An aspartate beside a glycine, right where a helix gives way to a loop, is the most distinctive feature of this site. The aspartate brings a negative charge, and the glycine leaves its backbone open to a partner. Around them lie threonines, a serine, two prolines, a leucine, a tyrosine and an arginine, so a binder meets a small, mixed surface. The target is a DUF732 domain-containing protein from Mycobacterium fragae, and the binder is an antibody Fv, a heavy-chain and a light-chain variable domain. No binding was measured for anything described here: every structure and every effect is a computed prediction, and whether any of these designs truly binds is unknown.

The target sequence: MVAGIWLAPIAHADPQDQPFLSFLAEHNVGGDANTAIRAAHIACAQFTDGLPTSTVEAIVARQVPAVGGDRYWIMAGARQFYCPN

The starting design: VH: EVQLQESGPSLVKPSQTLSLTCSVTGDSITRTSRSWIRKFPGNKLEYMGYIGASGRTYYHPSLKSRISITRDTSKNQYYLQLNSVTTEDTATYYCARGDLAYWGQGTSVTVSS VL: DIVLTQSPATLSVTPGDSVSLSCRASQSVSKYLHWYQQKSHESPRLLIKYANELASGIPSRFSGSGSGTDFTLSINSVETEDFGMYFCQQDYESPKTFGGGTKLEIK

Structure prediction before any mutation:
């Protein structure tokens, strides 16, 4: 059942963090949970302020380069679990 | 359930300012961006602009000199002002949530001398 | 602005036919292409989001495909309530833009 759940848990998990991390695991996104969650919140701040997807992608790439090519799924998860917009 | 409703005049004279209100229920207008869109005769849709969660605005470049989008968070309403209208501004005006998943019913505005 | 070109402009069909509507973007919009239905005197209704995800409450006879610049909305076995306007819309870059629409009408 559980694939790609190797993201490290965070000490102060928001209840929405676990569904988000499970979503990432379903899409084979691994790595540091804190980094992924931070990238999602950066994306959400931009989305809720109306910025276009291409600009949000560029901001996440610059501010959280560690997420690399997983940006697509992190941004999709952000919209689904943190800021449906 | 999220609902949006436009209100305002149906007839405006050329050179006047068009002012519309979007009243939102079931969601706070500060959680997401809020948009105005219009549909011209002939079924052409134009995205006019938005007010973001922070209160920042974006306006379509062709409208930037004439458009203003504002809000009153205590009333959960946001507003469109379009200055110096011409007959080319005749359209149905919609308010919508930023992801355009929820739209108001639309309000028909005719600009006529 | 990213221009979305929809074709055909009008499509006349008999209920029960299956149809495909085209939307082409002037530059890549990745998967950030959405489809709307608008019937007379109604507001637009979201049908498909992100190229191929069915919106909540939309019948499964609707489906979407495509990525980048070339997108298709398909309706399997058109029903009488499906006649109306169909628009594609991108939200990859500002300004958000709509296609010119395809009118689906009864033959």
């Amino acid at each position: 059942m559980v694939a790609g759940i190797w993201l490290a848990p965070i000490a102060h998990a928001d209840p929405q963090d676990q569904p988000f991390l499970s979503f990432l695991a379903e899409h084979n996104v691994g790595g540091d949970a804190n980094t992924a969650i931070r990238a999602a919140h950066i994306a959400c701040a931009q989305f809720t302020d109306g910025l276009p997807t291409s600009t949000v992608e560029a901001i996440v790439a610059r501010q959280v380069p560690a997420v690399g090519g997983d940006r697509y799924w992190i941004m999709a998860g952000a919209r689904q679990f943190y800021c449906p917009n | 359930e999220v609902q949006l409703q436009e209100s305002g005049p149906s007839l405006v004279k050329p050179s006047q300012t068009l002012s519309l209100t979007c009243s939102v229920t079931g969601d706070s207008i500060t959680r997401t961006s809020r948009s105005w869109i219009r549909k011209f005769p002939g079924n052409k849709l134009e995205y006019m602009g938005y007010i973001g969660a922070s209160g920042r605005t974006y306006y379509h470049p062709s409208l930037k000199s004439r458009i203003s989008i504002t809000r009153d968070t205590s009333k959960n309403q946001y507003y469109l002002q379009l200055n110096s209208v011409t007959t080319e501004d005749t359209a149905t005006y919609y308010c919508a949530r930023g992801d355009l998943a929820y739209w108001g019913q639309g309000t028909s505005v005719t600009v006529s001398s | 602005d990213i221009v979305l070109t929809q074709s055909p402009a009008t499509l006349s069909v008999t209920p029960g036919d299956s149809v495909s509507l085209s939307c082409r973007a002037s530059q890549s919009v990745s998967k950030y292409l959405h489809w709307y239905q608008q019937k007379s005197h109604e507001s637009p209704r979201l049908l498909i989001k992100y190229a191929n995800e069915l919106a909540s409450g939309i019948p499964s006879r609707f489906s979407g495909s495509g990525s980048g610049t070339d997108f298709t909305l398909s309706i399997n076995s058109v029903e009488t309530e499906d006649f109306g306007m169909y628009f594609c819309q991108q939200d990859y870059e500002s300004p958000k833009t709509f296609g010119g629409g395809t009118k689906l009408e009864i033959k």

Residues are numbered sequentially along each chain. The aspartate and glycine are the target's Asp49 and Gly50. In the starting design, heavy-chain Arg56 forms a salt bridge with Asp49, and heavy-chain Tyr50 rests on Gly50 and hydrogen-bonds to its backbone. The backbones of heavy-chain Ser33 and Ala53 pair with Thr48. The light chain covers the other side: Tyr32 and Tyr92 lie against Thr53, while Tyr50 reaches Arg79.

Real talk, is heavy-chain serine 33 to arginine bad news for binding? Yes, predicted binding suffers. Ser33 sits in the first heavy-chain loop, where its backbone pairs with the backbone of the target's Thr48. With arginine there, the model no longer settles on a dependable arrangement, so the fate of that pairing can't be read. A likely reason is that arginine is much bulkier than serine and brings a charge to a tight spot. Serine stays.

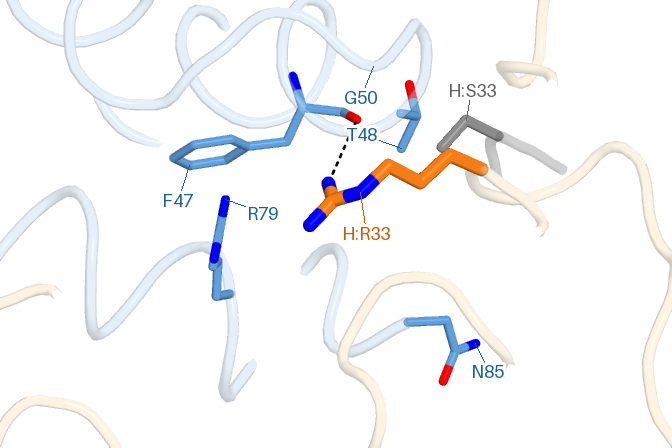
Heavy-chain serine 33 to arginine, with the old side chain in gray, the new one in orange and the target's residues, including Thr48 and Gly50, in blue. Only one of the repeated predictions is pictured each time, with dashes for its possible hydrogen bonds; the text counts only contacts that most of the models share.

Would a set of three heavy-chain substitutions, serine 33 to glutamine, arginine 56 to lysine and aspartate 99 to glutamate, be considered an affinity-maturing change? No, predicted affinity stays about flat. Gln33 keeps the backbone pairing with Thr48 and adds packing on Gly50. Lys56, in the second loop, keeps the positive charge but only grazes Asp49, so the salt bridge is gone. Glu99, in the third loop, touches Asn85 more lightly than Asp99 did. Elsewhere, heavy-chain Thr32 now leans on Thr48 and light-chain Lys96 bonds to the backbone of Gly50, while light-chain Tyr92 loses its packing on Thr53. The gains and losses may simply offset each other. The starting design remains the current lead.

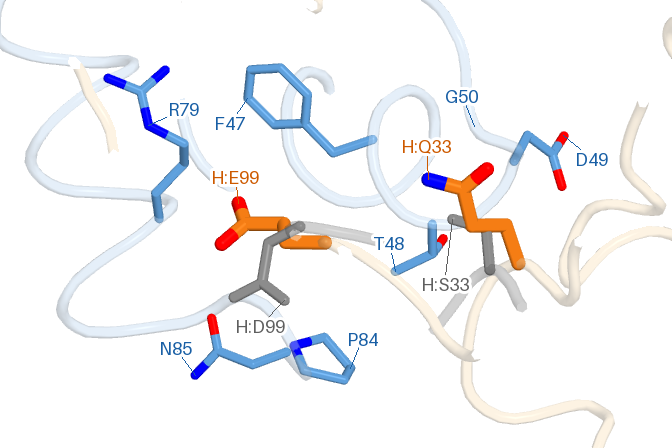
Heavy-chain serine 33 to glutamine and aspartate 99 to glutamate, near the target's Thr48, Gly50, Arg79 and Asn85.

Pick the right word for the predicted binding of the heavy-chain alanine 53 to glycine variant: stronger or weaker? Neither; it comes out about equal. Ala53 sits in the second heavy-chain loop, and its backbone bonds to both Thr48 and Asp49. Glycine keeps those bonds and gives up only the packing of alanine's small methyl group on Thr48. That suggests the backbone does most of the work here. The substitution isn't carried forward.

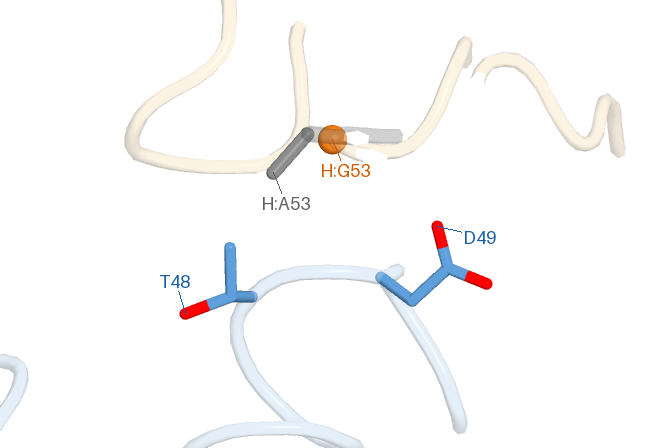
Heavy-chain alanine 53 to glycine, beside the target's Thr48 and Asp49.

Does heavy-chain tyrosine 50 to aspartate help or hurt? It helps, according to the prediction. That is surprising, because Tyr50 packs on Gly50 and hydrogen-bonds to its backbone, whereas Asp50 makes only light contact with Gly50 and Asp49. Placing one negative charge near another doesn't look favorable either. The contacts at this position don't explain the gain. Heavy-chain Arg31 and Thr32 do now pack on Pro84, which may compensate. Asp50 is carried forward in the new current lead.

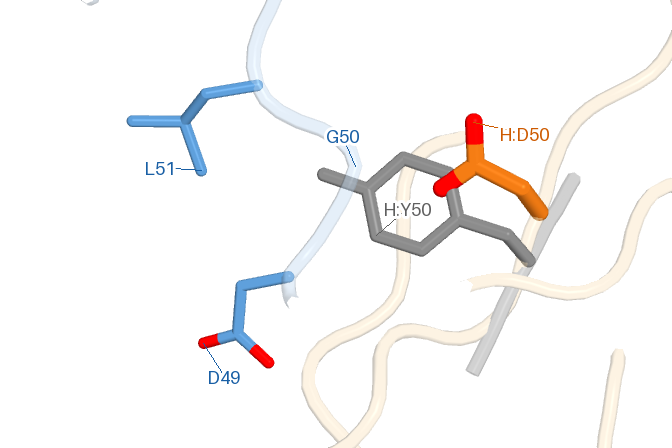
Heavy-chain tyrosine 50 to aspartate, near the target's Asp49, Gly50 and Leu51.

Does combining heavy-chain arginine 97 to tyrosine with light-chain tyrosine 50 to aspartate and serine 94 to leucine reduce binding to the target? Yes, the design is predicted to bind far worse. Before the change, heavy-chain Arg97 packs on Asn85, light-chain Tyr50 packs on and hydrogen-bonds to Arg79, and light-chain Ser94 just reaches Pro52. Afterward, no reliable arrangement emerges for any of the three. An aspartate opposite Arg79 sounds attractive on charge alone, but it is probably too small to replace tyrosine's broad contact. With three substitutions made together, the blame can't be divided. The lead is unchanged.

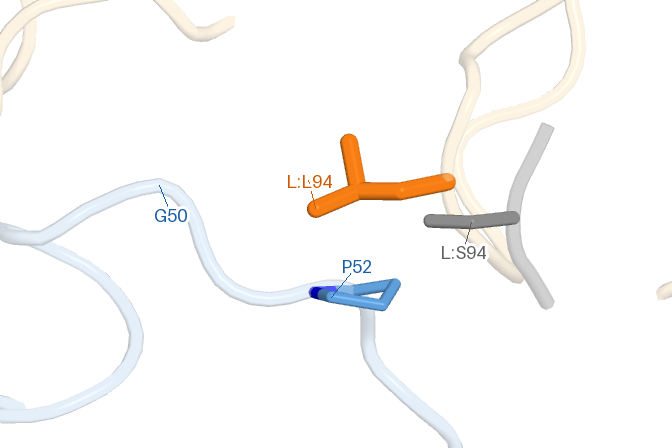
Light-chain serine 94 to leucine, near the target's Gly50 and Pro52.

Real talk, is pairing heavy-chain arginine 34 to tryptophan with aspartate 50 back to tyrosine bad news for binding? Yes, predicted binding suffers relative to the current lead. Tyr50 recovers its packing on Gly50 and its bond to that residue's backbone, but Thr32 loses its hold on Pro84. Position 34, in the first heavy-chain loop, has no steady target contact with either residue. Any effect of the large, aromatic tryptophan is therefore probably indirect, and the pair doesn't reveal which substitution matters more. Arg34 and Asp50 stay.

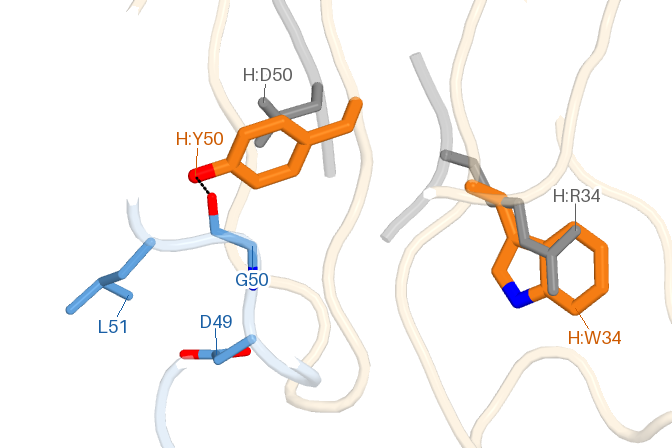
Heavy-chain aspartate 50 to tyrosine and arginine 34 to tryptophan, with the target's Asp49, Gly50 and Leu51.

Would heavy-chain aspartate 50 to tyrosine, together with light-chain aspartate 91 to alanine, be considered an affinity-maturing change? No, it is predicted to erode affinity severely. Light-chain Asp91 sits in the third loop, where its backbone bonds to Thr53. Alanine also has a backbone, so losing the side chain doesn't directly account for losing that bond. It does remove a negative charge, which may matter to how the loop is held. The model gives no trustworthy placement for either new residue, so the cause stays open. The lead keeps both aspartates.

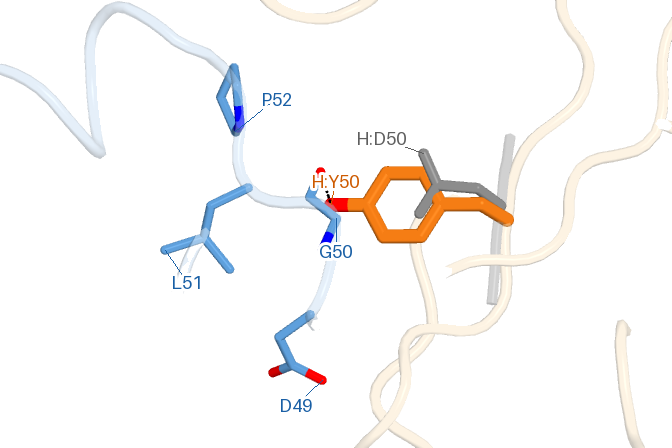
Heavy-chain aspartate 50 to tyrosine, near the target's Asp49, Gly50, Leu51 and Pro52.

Pick the right word for the predicted binding when heavy-chain arginine 56 becomes proline and light-chain tyrosine 92 becomes isoleucine: stronger or weaker? Weaker, and by a wide margin. In the current lead, Arg56 bonds to the backbone of Asp49 and packs on Leu51. Tyr92, in the third light-chain loop, packs on Thr53 and Ser54 while its backbone bonds to both. Neither replacement finds a convincing position in the model. Isoleucine lacks an aromatic ring, and proline can't offer arginine's reach or charge, so lost side-chain contacts are a plausible reason. The two effects can't be separated, and neither substitution is kept.

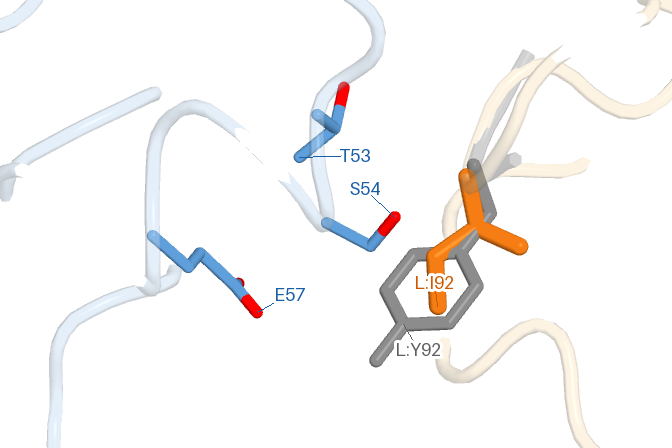
Light-chain tyrosine 92 to isoleucine, laid onto the earlier design's pose beside the target's Thr53, Ser54 and Glu57.

Does moving heavy-chain aspartate 50 to tyrosine, along with light-chain tyrosine 92 to histidine and serine 94 to aspartate, help or hurt? It helps, with predicted binding better than the lead's. Tyr50 again packs on Gly50 and bonds to its backbone. His92 keeps its backbone bonds and packing at Ser54, though it gives up the contacts with Thr53. Asp94 packs on Pro52, which serine only grazed, perhaps because it is the larger side chain. Light-chain Lys96 also gains a bond to the backbone of Gly50. The credit belongs to the set, and all three are carried forward.

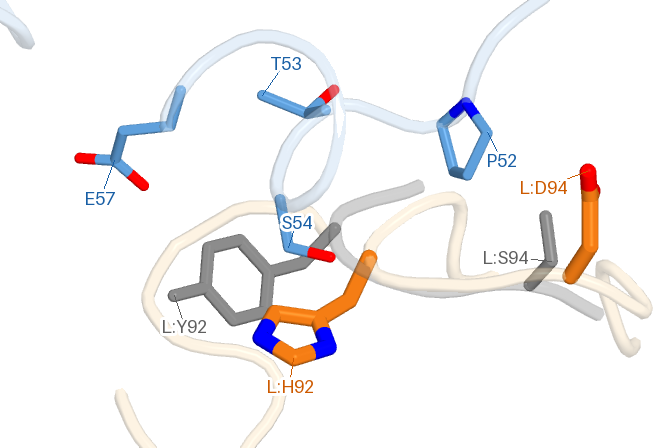
Light-chain tyrosine 92 to histidine and serine 94 to aspartate, near the target's Pro52, Thr53, Ser54 and Glu57.

Does the trio of heavy-chain serine 33 to alanine, heavy-chain glycine 52 to leucine and light-chain aspartate 94 to valine reduce binding to the target? Yes, the predicted drop is large. Ser33 had its backbone pairing with Thr48, Gly52 lay lightly against Thr48 and Asp49, and Asp94 packed on Pro52. None of the replacements is placed with confidence. Leucine is far larger than glycine, so crowding in the second heavy-chain loop is a reasonable suspicion, though the trio can't prove it. The lead stands.

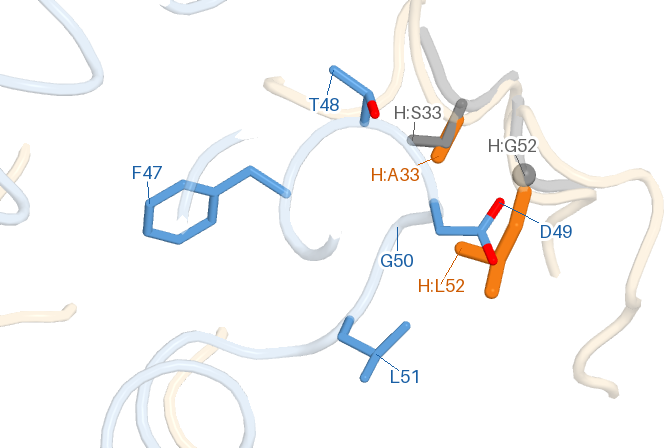
Heavy-chain serine 33 to alanine and glycine 52 to leucine, laid onto the earlier design's pose near the target's Thr48, Asp49 and Gly50.

Real talk, are heavy-chain arginine 56 to tyrosine and light-chain tyrosine 32 to phenylalanine bad news for binding? No, good news: predicted binding rises. In the current lead, Arg56 only skims Asp49 and Leu51, while Tyr56 packs on Leu51. An aromatic ring is a natural match for that greasy side chain. In the first light-chain loop, Phe32 gives up tyrosine's hydrogen bond to Glu57 but packs on both Thr53 and Tyr72. Heavy-chain Tyr50 also comes to pack on Asp49, and light-chain His92 gains a hydrogen bond to Thr53. The two substitutions share the credit, and both join the lead.

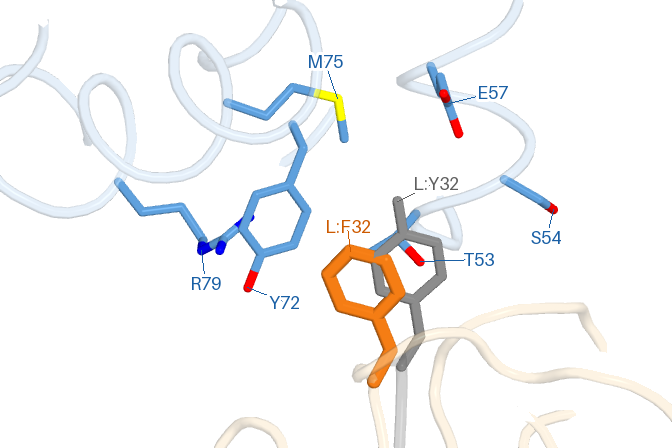
Light-chain tyrosine 32 to phenylalanine, near the target's Thr53, Glu57 and Tyr72.

Would heavy-chain arginine 31 to isoleucine plus glycine 52 to arginine be considered an affinity-maturing change? No, it is predicted to erode affinity heavily. Arg31, in the first loop, packs on Pro84, and Gly52 sits lightly beside Thr48 and Asp49. Neither new residue has a placement worth trusting. Arginine might seem a good partner for Asp49, but it adds a great deal of bulk where glycine has almost none, and that may outweigh the charge. How much Ile31 contributes is unknown. Both original residues remain.

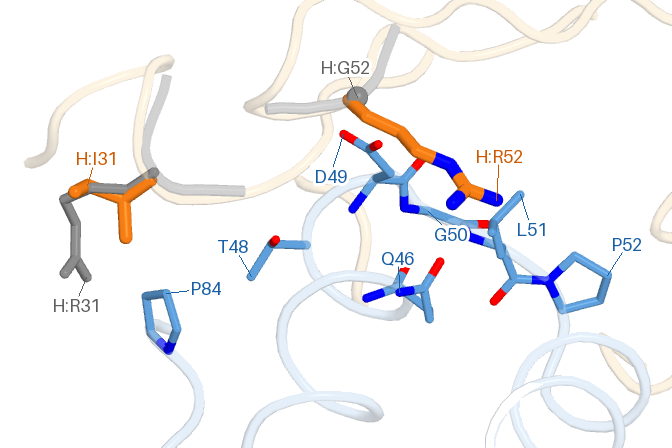
Heavy-chain glycine 52 to arginine and arginine 31 to isoleucine, laid onto the earlier design's pose near the target's Thr48, Asp49 and Pro84.

Pick the right word for the predicted binding when light-chain phenylalanine 32 becomes lysine and lysine 96 becomes serine: stronger or weaker? Weaker, by a large amount. Phe32 packs on Thr53 and Tyr72, and the Lys96 side chain bonds to the backbone of Gly50. Lysine swaps an aromatic ring for a flexible charged chain, and serine is much shorter than lysine, so both contacts are probably hard to keep. The model finds no stable arrangement to confirm this, and the two losses can't be told apart. The lead holds.

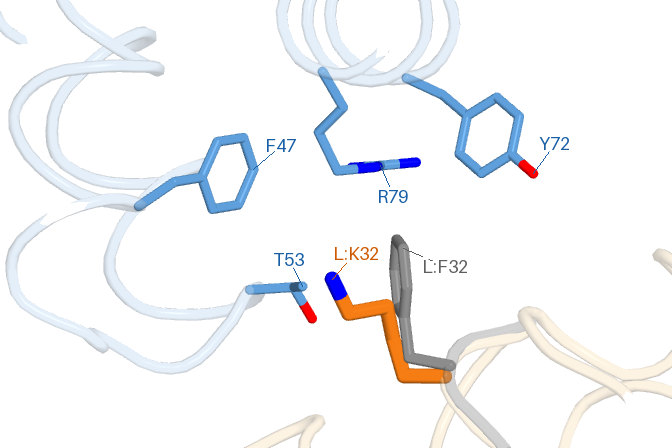
Light-chain phenylalanine 32 to lysine, laid onto the earlier design's pose near the target's Thr53, Tyr72 and Arg79.

Does light-chain histidine 92 to tyrosine help or hurt? It hurts, in the prediction. This single substitution tests histidine directly within the current lead. Tyr92 keeps the backbone bonds and packing at Ser54 but loses the hydrogen bond to Thr53. Heavy-chain Tyr56 gains packing on Asp49, evidently without making up the difference. The lost polar contact is the likeliest reason, and histidine stays.

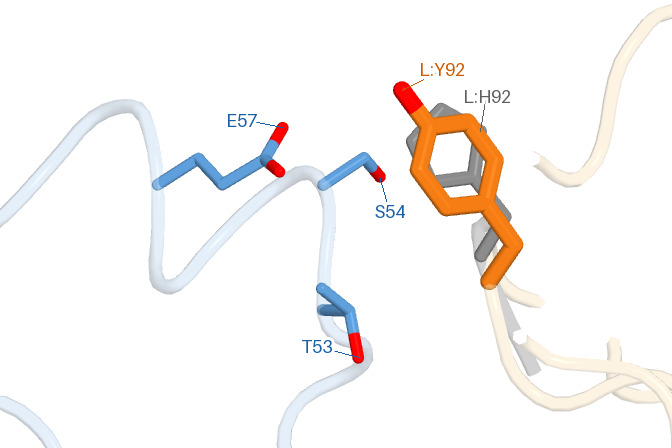
Light-chain histidine 92 to tyrosine, near the target's Thr53, Ser54 and Glu57.

Does heavy-chain glycine 52 to aspartate reduce binding to the target? Yes, predicted binding falls sharply, and here nothing else changes. Gly52 had only light contact with Thr48 and Asp49, and aspartate finds no dependable placement. Repulsion from Asp49 is tempting as an explanation, but leucine and arginine also appeared in designs that fared far worse, and neither is negative. Added size is the reason that fits all three. Glycine stays.

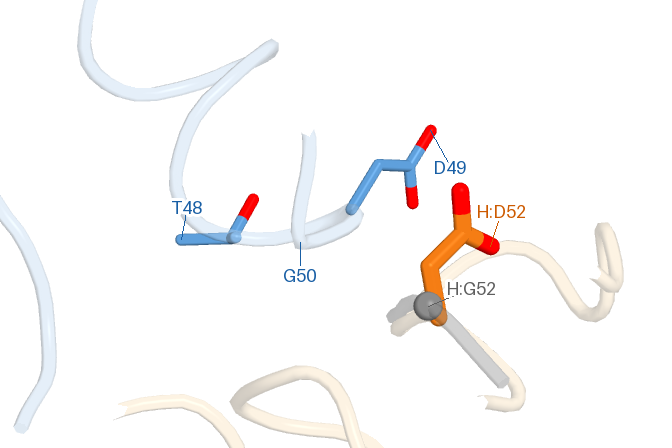
Heavy-chain glycine 52 to aspartate, laid onto the earlier design's pose near the target's Thr48, Asp49 and Gly50.

The overall best is therefore the lead that took on heavy-chain Tyr56 and light-chain Phe32. It also carries light-chain His92 and Asp94, and its heavy-chain residue 50 is tyrosine, as at the start. Its predicted binding is far better than the starting design's.

The final design: VH: EVQLQESGPSLVKPSQTLSLTCSVTGDSITRTSRSWIRKFPGNKLEYMGYIGASGYTYYHPSLKSRISITRDTSKNQYYLQLNSVTTEDTATYYCARGDLAYWGQGTSVTVSS VL: DIVLTQSPATLSVTPGDSVSLSCRASQSVSKFLHWYQQKSHESPRLLIKYANELASGIPSRFSGSGSGTDFTLSINSVETEDFGMYFCQQDHEDPKTFGGGTKLEIK

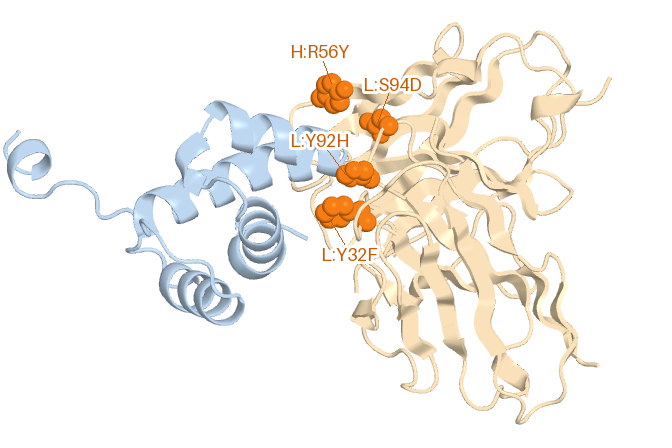
The whole final complex, with the target in pale blue, the binder in pale orange and the side chains that differ from the start as orange spheres.

What does this target want from a binder? The predictions favor a heavy chain that lays its backbone along Thr48 and Asp49. Ser33, Ala53 and Ser54 do that in the final design. Position 53 tolerates glycine, and position 33 accepts glutamine within a neutral set but not arginine. Position 52 should stay glycine: aspartate fails there alone, and larger residues fail in combination.

Around Gly50 and Leu51, aromatic side chains look useful. Tyr56 suits Leu51, though its benefit was seen only alongside Phe32. Position 50 depends on context: aspartate beat tyrosine in the starting design, yet tyrosine belongs to the final one. Keeping Arg31 against Pro84 and Arg97 against Asn85 also seems prudent, though both were replaced only in combinations.

On the light chain, the predictions favor an aromatic residue at 32 for Thr53 and Tyr72, and histidine at 92, where the direct comparison with tyrosine supports it. Tyr50 for Arg79, Asp91 near Thr53, Asp94 against Pro52 and Lys96 for the backbone of Gly50 are sensible to keep, with more doubt, since each was tested only together with other changes. Above all, avoid bulk at heavy-chain 52, and don't assume that a matching charge makes up for a poor fit.